Antibody replacements against a bacterial PIN domain protein

How does an antibody grip a surface that mixes greasy side chains, positive charges and exposed backbone? That is the problem posed by this site on a bacterial PIN domain-containing protein, where a loop rich in leucine and proline runs beside helices. Burying hydrocarbon is generally favorable, but any polar group that loses its water needs a new partner.

The target sequence is: MRALLDTHVFLWLQTVPERLGAHLDMLADPQTELLVSAASSWEIAVKYALGRLPLPESPERWTPERIRAIGAQPISIEHGHVLAVAALPRLHRDPFDRVLVAQALVLDATLTTADEVLTRYPARTLLVGGRA

The starting antibody, a pair of heavy and light variable domains, is: VH: QVQLVQSGAEVKKPGASVKVSCKAFGYTFTNRQIHWVRQAPGQGLEWVGWIRPSDGATNYAQKFQGRVTMTRDTSISTAYMELSRLRSDDTAVYYCARDAVFELRLPIWGQGTMVTVSS VL: DIQMTQSPSSVSASVGDRVTIACRASESVEDDLNWYQQRPGKAPQLLIYAAWWLQSGVPSRFSGSGSGTDFTLTINSLQPEDFATYYCQQDLEFPLTFGGGTKLEIK

Predicted structure:
Amino acid sequence: MRALLDTHVFLWLQTVPERLGAHLDMLADPQTELLVSAASSWEIAVKYALGRLPLPESPERWTPERIRAIGAQPISIEHGHVLAVAALPRLHRDPFDRVLVAQALVLDATLTTADEVLTRYPARTLLVGGRA
Amino acid sequence: QVQLVQSGAEVKKPGASVKVSCKAFGYTFTNRQIHWVRQAPGQGLEWVGWIRPSDGATNYAQKFQGRVTMTRDTSISTAYMELSRLRSDDTAVYYCARDAVFELRLPIWGQGTMVTVSS
Amino acid sequence: DIQMTQSPSSVSASVGDRVTIACRASESVEDDLNWYQQRPGKAPQLLIYAAWWLQSGVPSRFSGSGSGTDFTLTINSLQPEDFATYYCQQDLEFPLTFGGGTKLEIK
Repeated sequence: MRALLDTHVFLWLQTVPERLGAHLDMLADPQTELLVSAASSWEIAVKYALGRLPLPESPERWTPERIRAIGAQPISIEHGHVLAVAALPRLHRDPFDRVLVAQALVLDATLTTADEVLTRYPARTLLVGGRA
Repeated sequence: QVQLVQSGAEVKKPGASVKVSCKAFGYTFTNRQIHWVRQAPGQGLEWVGWIRPSDGATNYAQKFQGRVTMTRDTSISTAYMELSRLRSDDTAVYYCARDAVFELRLPIWGQGTMVTVSS
Repeated sequence: DIQMTQSPSSVSASVGDRVTIACRASESVEDDLNWYQQRPGKAPQLLIYAAWWLQSGVPSRFSGSGSGTDFTLTINSLQPEDFATYYCQQDLEFPLTFGGGTKLEIK
């Protein structure tokens, strides 16, 4: 399985993997290919600068190290990925999420998300998190 | 033991300034933001702002813009809040609090510093 | 700014009672809702974060529920130490905002 992590799932793997519940075993499986988009790195940097996402160090050091630490593949944002956003239904407005949905479609990956609204997009999704 | 220890009570006249300190123990001071929250006698909690000790970045509630300055000294693991042009309605207990990793909940609070503004 | 409204403003209850406290946000805060307990003369203490999760060391008689705009703190089987003031707080966006508080009194 190729799992494209949304930003919250990526963050939960670092600190509170128990929030992933039963899905943690599948995400930790060596057969699961973890993907982390540059859109998540961008979201982390923006939120850190605004003080909305406290980190133990700056995101330019923290984020690449954590991607390596979980064995994830960093995924660039290409013109084709962002242009595919134009064909998405208008289910919500978060531009980071919409880029992730578009990348999941273009890359034929499963978008692993804590956000229920993302499950209504045409990409394959896996909804994780919440109360066990 | 993670804890925040604040400076002692202050009594000020209207128009003066006050500077409250908050010394951190038991963790790496630069790893978390320090928030300031105040509580007037018999009233609720009001967020004043935060400082990020690693780079000194700040964010203030609009009500306090132009009157509050938050600073830190990383060599002694201490955050400061200075409130200028004091008025009687600034009389409150001023708390420092530390946020969590990734989230803005406040699990660790200082003991509070009473600032009384009276003529 | 996101306004947080608590109800009731005060509650009288007895040891052993079940109490619920409501918190409403003026717009959706998703699950970004925290609950604090404040005893007289003391700093607030975090009880519940992300609407549902108990902070470490908090007794299981405390629970949180809700999402979006409507949230509830429940205290099952009140103990003498639970008589305090309770605040909700959103942490979705700045400024961080608190509810007006609910004072829980013994009577």

All structures and binding outcomes here are computed predictions, with no laboratory measurements behind them. Residues are numbered sequentially along each chain rather than by an antibody convention. Each candidate is made from, and compared with, the baseline, meaning the best design so far.

Q: How would binding to the target shift if the antibody took on heavy S54A?

A: It would probably not shift. Heavy Ser54, in the CDR-H2 loop, only grazes target Tyr48, and alanine makes no lasting contact. The hydroxyl seems to contribute little, and the baseline stays as it is.

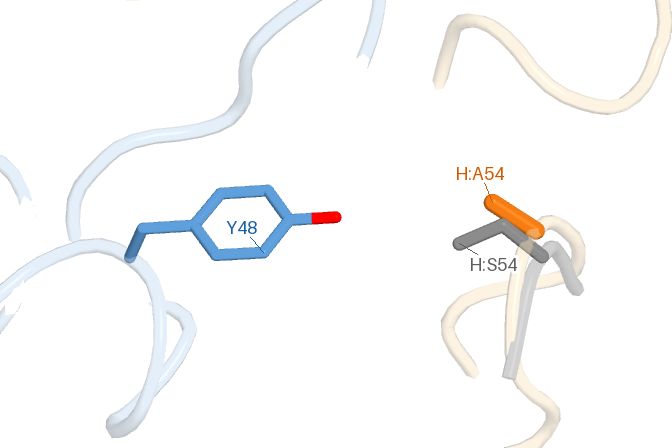
Heavy S54A beside target Tyr48, with the old side chain in gray, the new one in orange and the target in blue. Each close-up shows one of several predicted models, with close polar atoms joined by dashes; the text follows the consensus of the predictions, so the two can differ.

Q: Can you tell me whether heavy R52I improves or worsens binding?

A: It worsens predicted binding severely. Heavy Arg52, in CDR-H2, lies against target Tyr48 and hydrogen-bonds to its backbone. With isoleucine, the antibody cannot be placed reliably on the target. A shorter hydrocarbon side chain cannot donate that bond, which may explain the loss. Arginine stays.

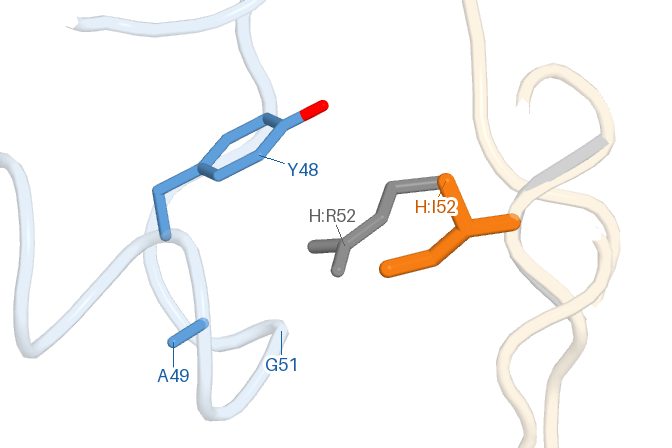
Heavy R52I, overlaid on the baseline pose, with target Tyr48, Ala49 and Gly51.

Q: What is the verdict on light F94A?

A: It is predicted to be strongly detrimental. Light Phe94, in CDR-L3, covers target Gly51 and Arg52, whereas the alanine candidate has no convincing bound arrangement. Glycine leaves its backbone open to a flat ring, and a methyl group is probably too small to substitute. The baseline keeps phenylalanine.

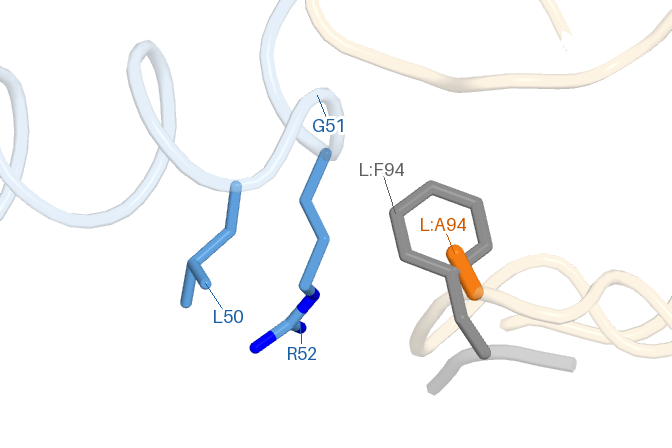
Light F94A with target Leu50, Gly51 and Arg52.

Q: If we introduce heavy V101E, should we expect the antibody to improve?

A: No, expect no meaningful change. Heavy Val101, in CDR-H3, brushes target Thr15, Pro54 and Pro56. Glutamate settles against Pro56, presumably through its methylene groups, but the firmer contact brings no clear benefit. The candidate is not adopted.

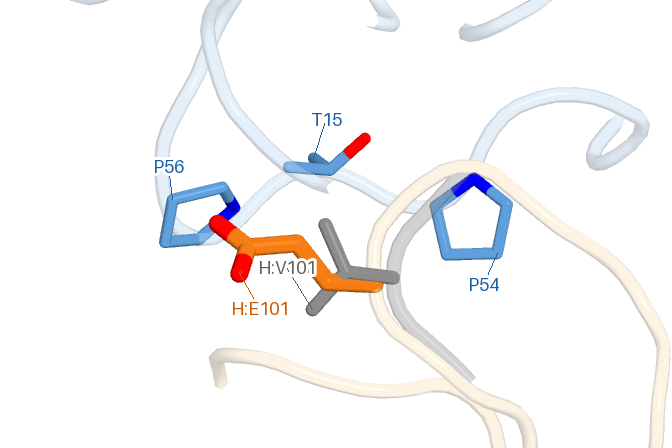
Heavy V101E with target Thr15, Pro54 and Pro56.

Q: Is binding gained or reduced with heavy W50T?

A: Predicted binding is greatly reduced. Heavy Trp50, in CDR-H2, rests on target Leu50 and Gly51, and threonine leaves the antibody's placement uncertain. A small polar side chain likely cannot cover this stretch as the broad indole ring does. Tryptophan stays.

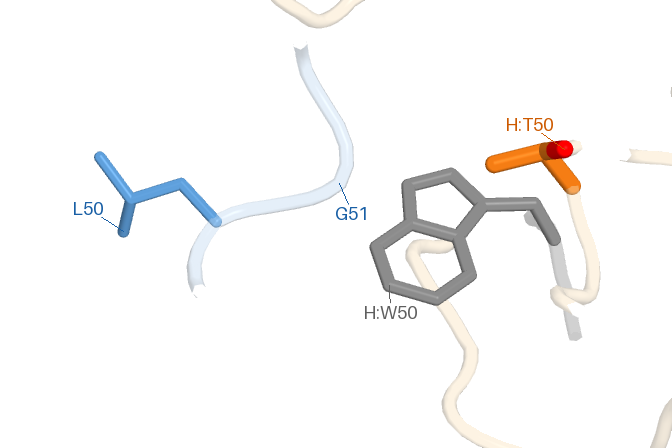
Heavy W50T with target Leu50 and Gly51.

Q: Is there any binding penalty or bonus from heavy Q33N together with heavy V101L?

A: A large penalty is predicted. Heavy Gln33, in CDR-H1, touches target Gly51 and hydrogen-bonds to its backbone, while heavy Val101 makes only glancing contacts. The candidate yields no trustworthy complex. Asparagine is one carbon shorter and may not reach the backbone, but leucine could also be responsible, since neither replacement is tried alone. Both are dropped.

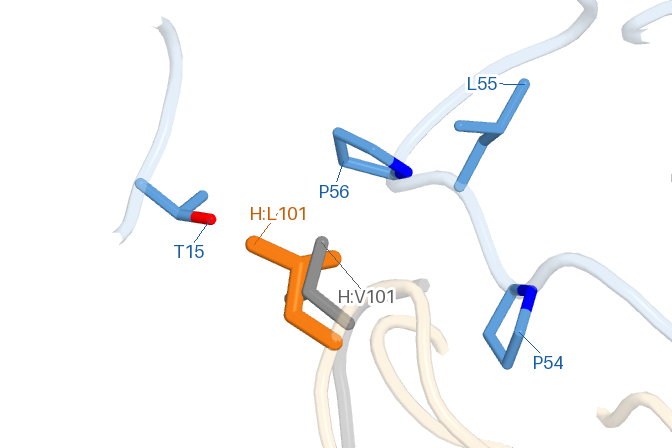
Heavy V101L with target Thr15, Pro54, Leu55 and Pro56.

Q: How would binding shift if the antibody took on heavy R52Y?

A: It would likely weaken sharply. Tyrosine is large and can donate a hydrogen bond, yet like isoleucine it gives no dependable binding geometry. This suggests that the contact with target Tyr48 relies on arginine's particular reach and guanidinium group. The baseline is unchanged.

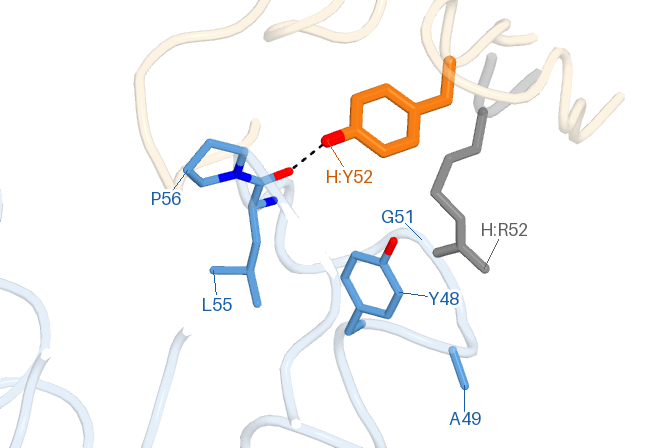
Heavy R52Y with target Tyr48, Ala49, Gly51, Leu55 and Pro56.

Q: Does combining heavy N31S with heavy V101E improve or worsen binding?

A: It improves predicted binding. Heavy Ser31, in CDR-H1, keeps the contact that asparagine makes with target Pro56. Heavy Glu101 lies against target Thr15 and Pro56, which valine only skims. Since V101E alone looks neutral, the gain may come from serine or from the two fitting together around the proline. Both replacements enter the baseline.

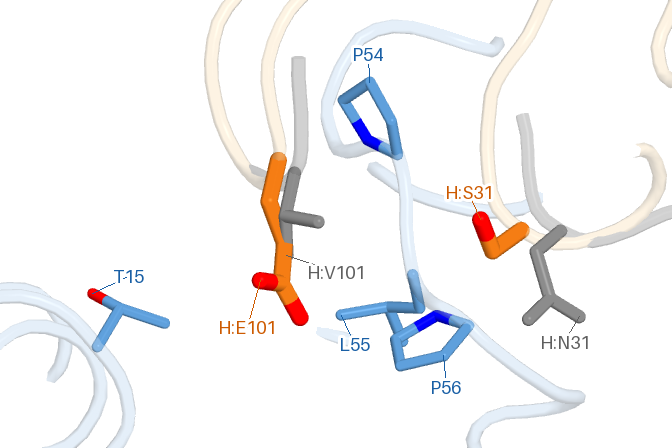
Heavy N31S and V101E with target Thr15, Pro54, Leu55 and Pro56.

Q: What is the verdict on heavy R105P?

A: It is predicted to be detrimental. Heavy Arg105, in CDR-H3, holds its positive charge near target Arg19. Proline removes that pairing and makes no stable target contact, while heavy Phe102 gains one with target Pro56. These changes do not explain the decline, although proline might strain the loop's backbone. Arginine remains.

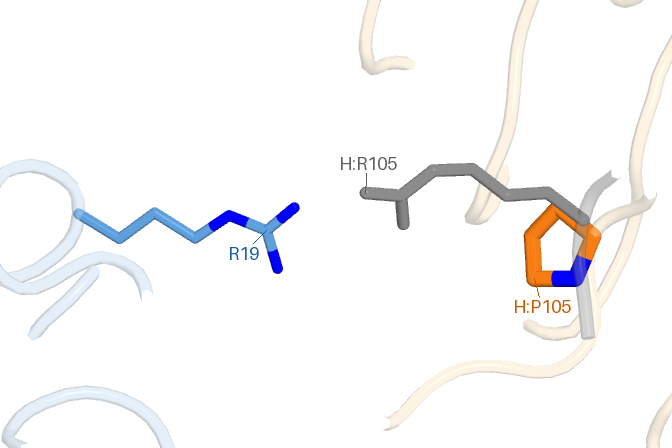
Heavy R105P with target Arg19.

Q: If we introduce heavy R105Q, should we expect an improvement?

A: No, expect about the same binding. Glutamine also removes the charge near target Arg19 without forming a persistent contact. The repulsion therefore seems to cost little, and the previous decline looks specific to proline. The baseline stands.

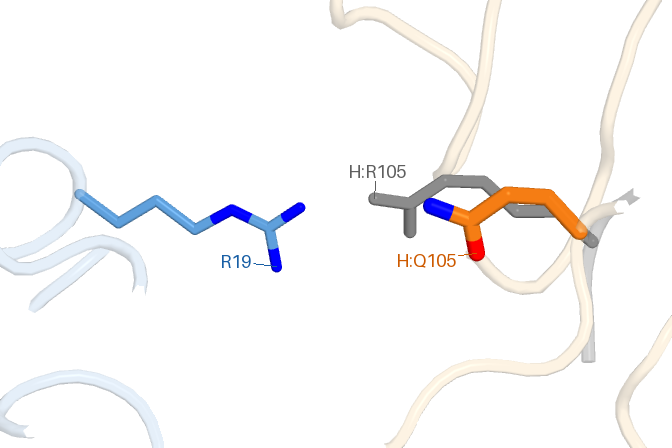
Heavy R105Q with target Arg19.

Q: Is binding gained or reduced with light W52F?

A: Neither; predicted binding is essentially unchanged. Light Trp52, in CDR-L2, meets target Gly130 and Arg131 in the current baseline. Phenylalanine keeps only the Arg131 contact, so a smaller ring against the arginine appears sufficient. Tryptophan is retained.

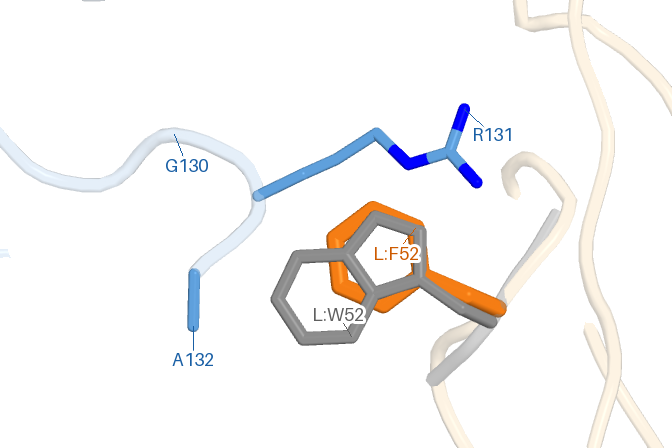
Light W52F with target Gly130, Arg131 and Ala132.

Q: Is there any binding penalty or bonus from heavy F102I?

A: A bonus is predicted. Heavy Phe102, in CDR-H3, sits among target Thr15, Leu53, Leu55 and Trp62, with a backbone-to-backbone hydrogen bond to target Pro54. Isoleucine preserves that bond and the Thr15 and Leu53 contacts, gives up Leu55 and Trp62, and reaches target Leu11. Its branched shape may fit this leucine-rich patch more comfortably than a rigid ring. The replacement joins the baseline.

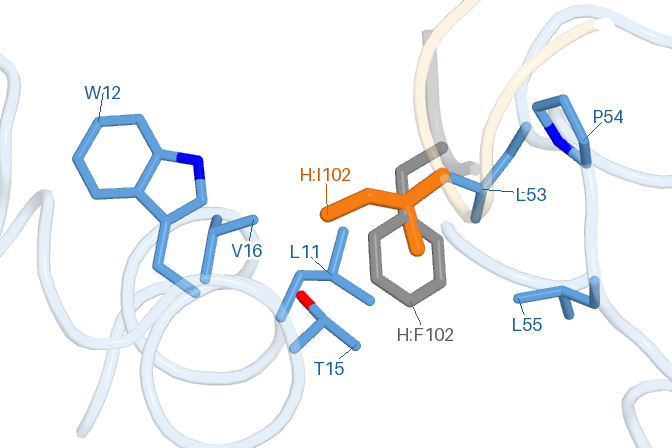
Heavy F102I with target Leu11, Trp12, Thr15, Val16, Leu53, Pro54 and Leu55.

Q: How would binding shift if the antibody took on heavy T58S?

A: It would probably strengthen. Neither threonine nor serine at this CDR-H2 position makes sustained contact with the target, so the contacts do not explain the gain. An indirect effect on the loop is possible. Serine is carried forward.

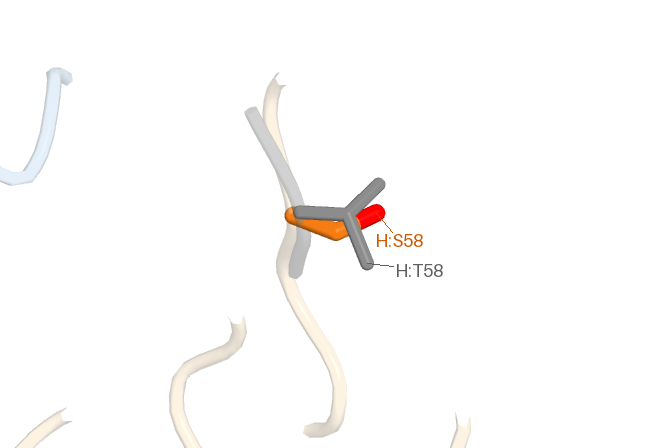
Heavy T58S, with no target residue near enough to be drawn.

Q: Can you tell me whether heavy E101V with heavy E103V improves or worsens binding?

A: The pair worsens predicted binding greatly. Heavy Val101 retains glutamate's contacts with target Thr15 and Pro56. Further along CDR-H3, the salt bridge from heavy Glu103 to target Arg19 disappears, and the valine there only grazes target Pro54. Heavy Ile102 gains contact with target Trp62, and heavy Arg105 is no longer close to Arg19, but these shifts evidently do not compensate. The lost salt bridge is the likeliest cause, though E103V is not tried alone. Both glutamates stay.

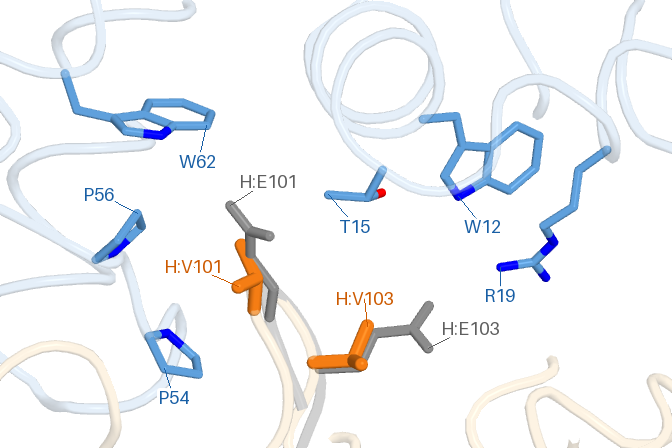
Heavy E101V and E103V with target Trp12, Thr15, Arg19, Pro54, Pro56 and Trp62.

Q: What is the verdict on heavy R52V together with light W53T?

A: It is predicted to be highly detrimental. In the baseline, heavy Arg52 bonds to the backbone of target Tyr48, and light Trp53, in CDR-L2, leans on target Arg19. No credible docking emerges for the candidate. The other replacements of heavy Arg52 suggest that losing it could be enough, so the effect of light W53T remains unknown. Neither is kept.

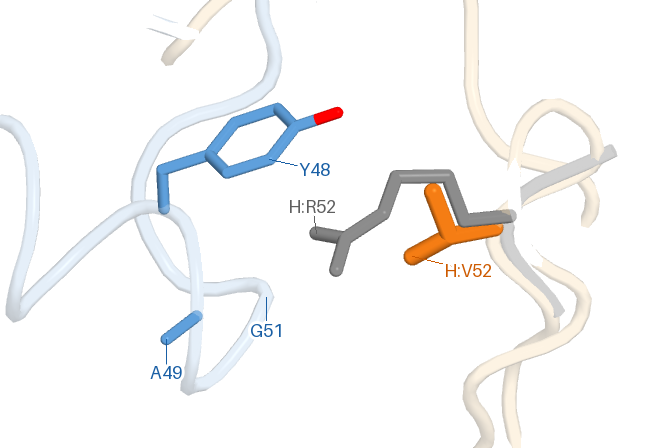
Heavy R52V, overlaid on the baseline pose, with target Tyr48, Ala49 and Gly51.

The best design of the series carries heavy N31S, T58S, V101E and F102I. Its predicted binding is far better than that of the starting antibody, and its interface is modelled with moderate confidence.

Its sequence is: VH: QVQLVQSGAEVKKPGASVKVSCKAFGYTFTSRQIHWVRQAPGQGLEWVGWIRPSDGASNYAQKFQGRVTMTRDTSISTAYMELSRLRSDDTAVYYCARDAEIELRLPIWGQGTMVTVSS VL: DIQMTQSPSSVSASVGDRVTIACRASESVEDDLNWYQQRPGKAPQLLIYAAWWLQSGVPSRFSGSGSGTDFTLTINSLQPEDFATYYCQQDLEFPLTFGGGTKLEIK

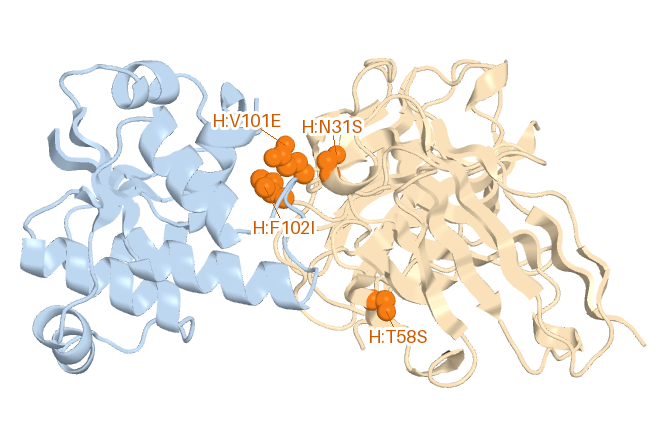
The whole final complex, with the target in pale blue, the antibody in pale orange and the side chains that differ from the start as orange spheres.

The predictions favor an antibody that combines hydrogen bonds to the target's backbone with broad cover around target Gly51. That means arginine at heavy 52, probably glutamine at heavy 33, and large aromatic rings at heavy 50 and light 94. In CDR-H3, they favor isoleucine over phenylalanine at heavy 102, against the target's leucines, and probably an acid at heavy 103, facing target Arg19. Around target Pro56, serine at heavy 31 and glutamate at heavy 101 are favored as a pair. Serine is also preferred at heavy 58, for no evident reason.

There appears to be room for alanine at heavy 54, glutamine at heavy 105 or phenylalanine at light 52. The predictions argue against proline at heavy 105, small side chains in place of the rings over target Gly51, and replacements that give up the polar links to target Tyr48, Gly51 or Arg19, although the evidence for the last two comes only from paired changes.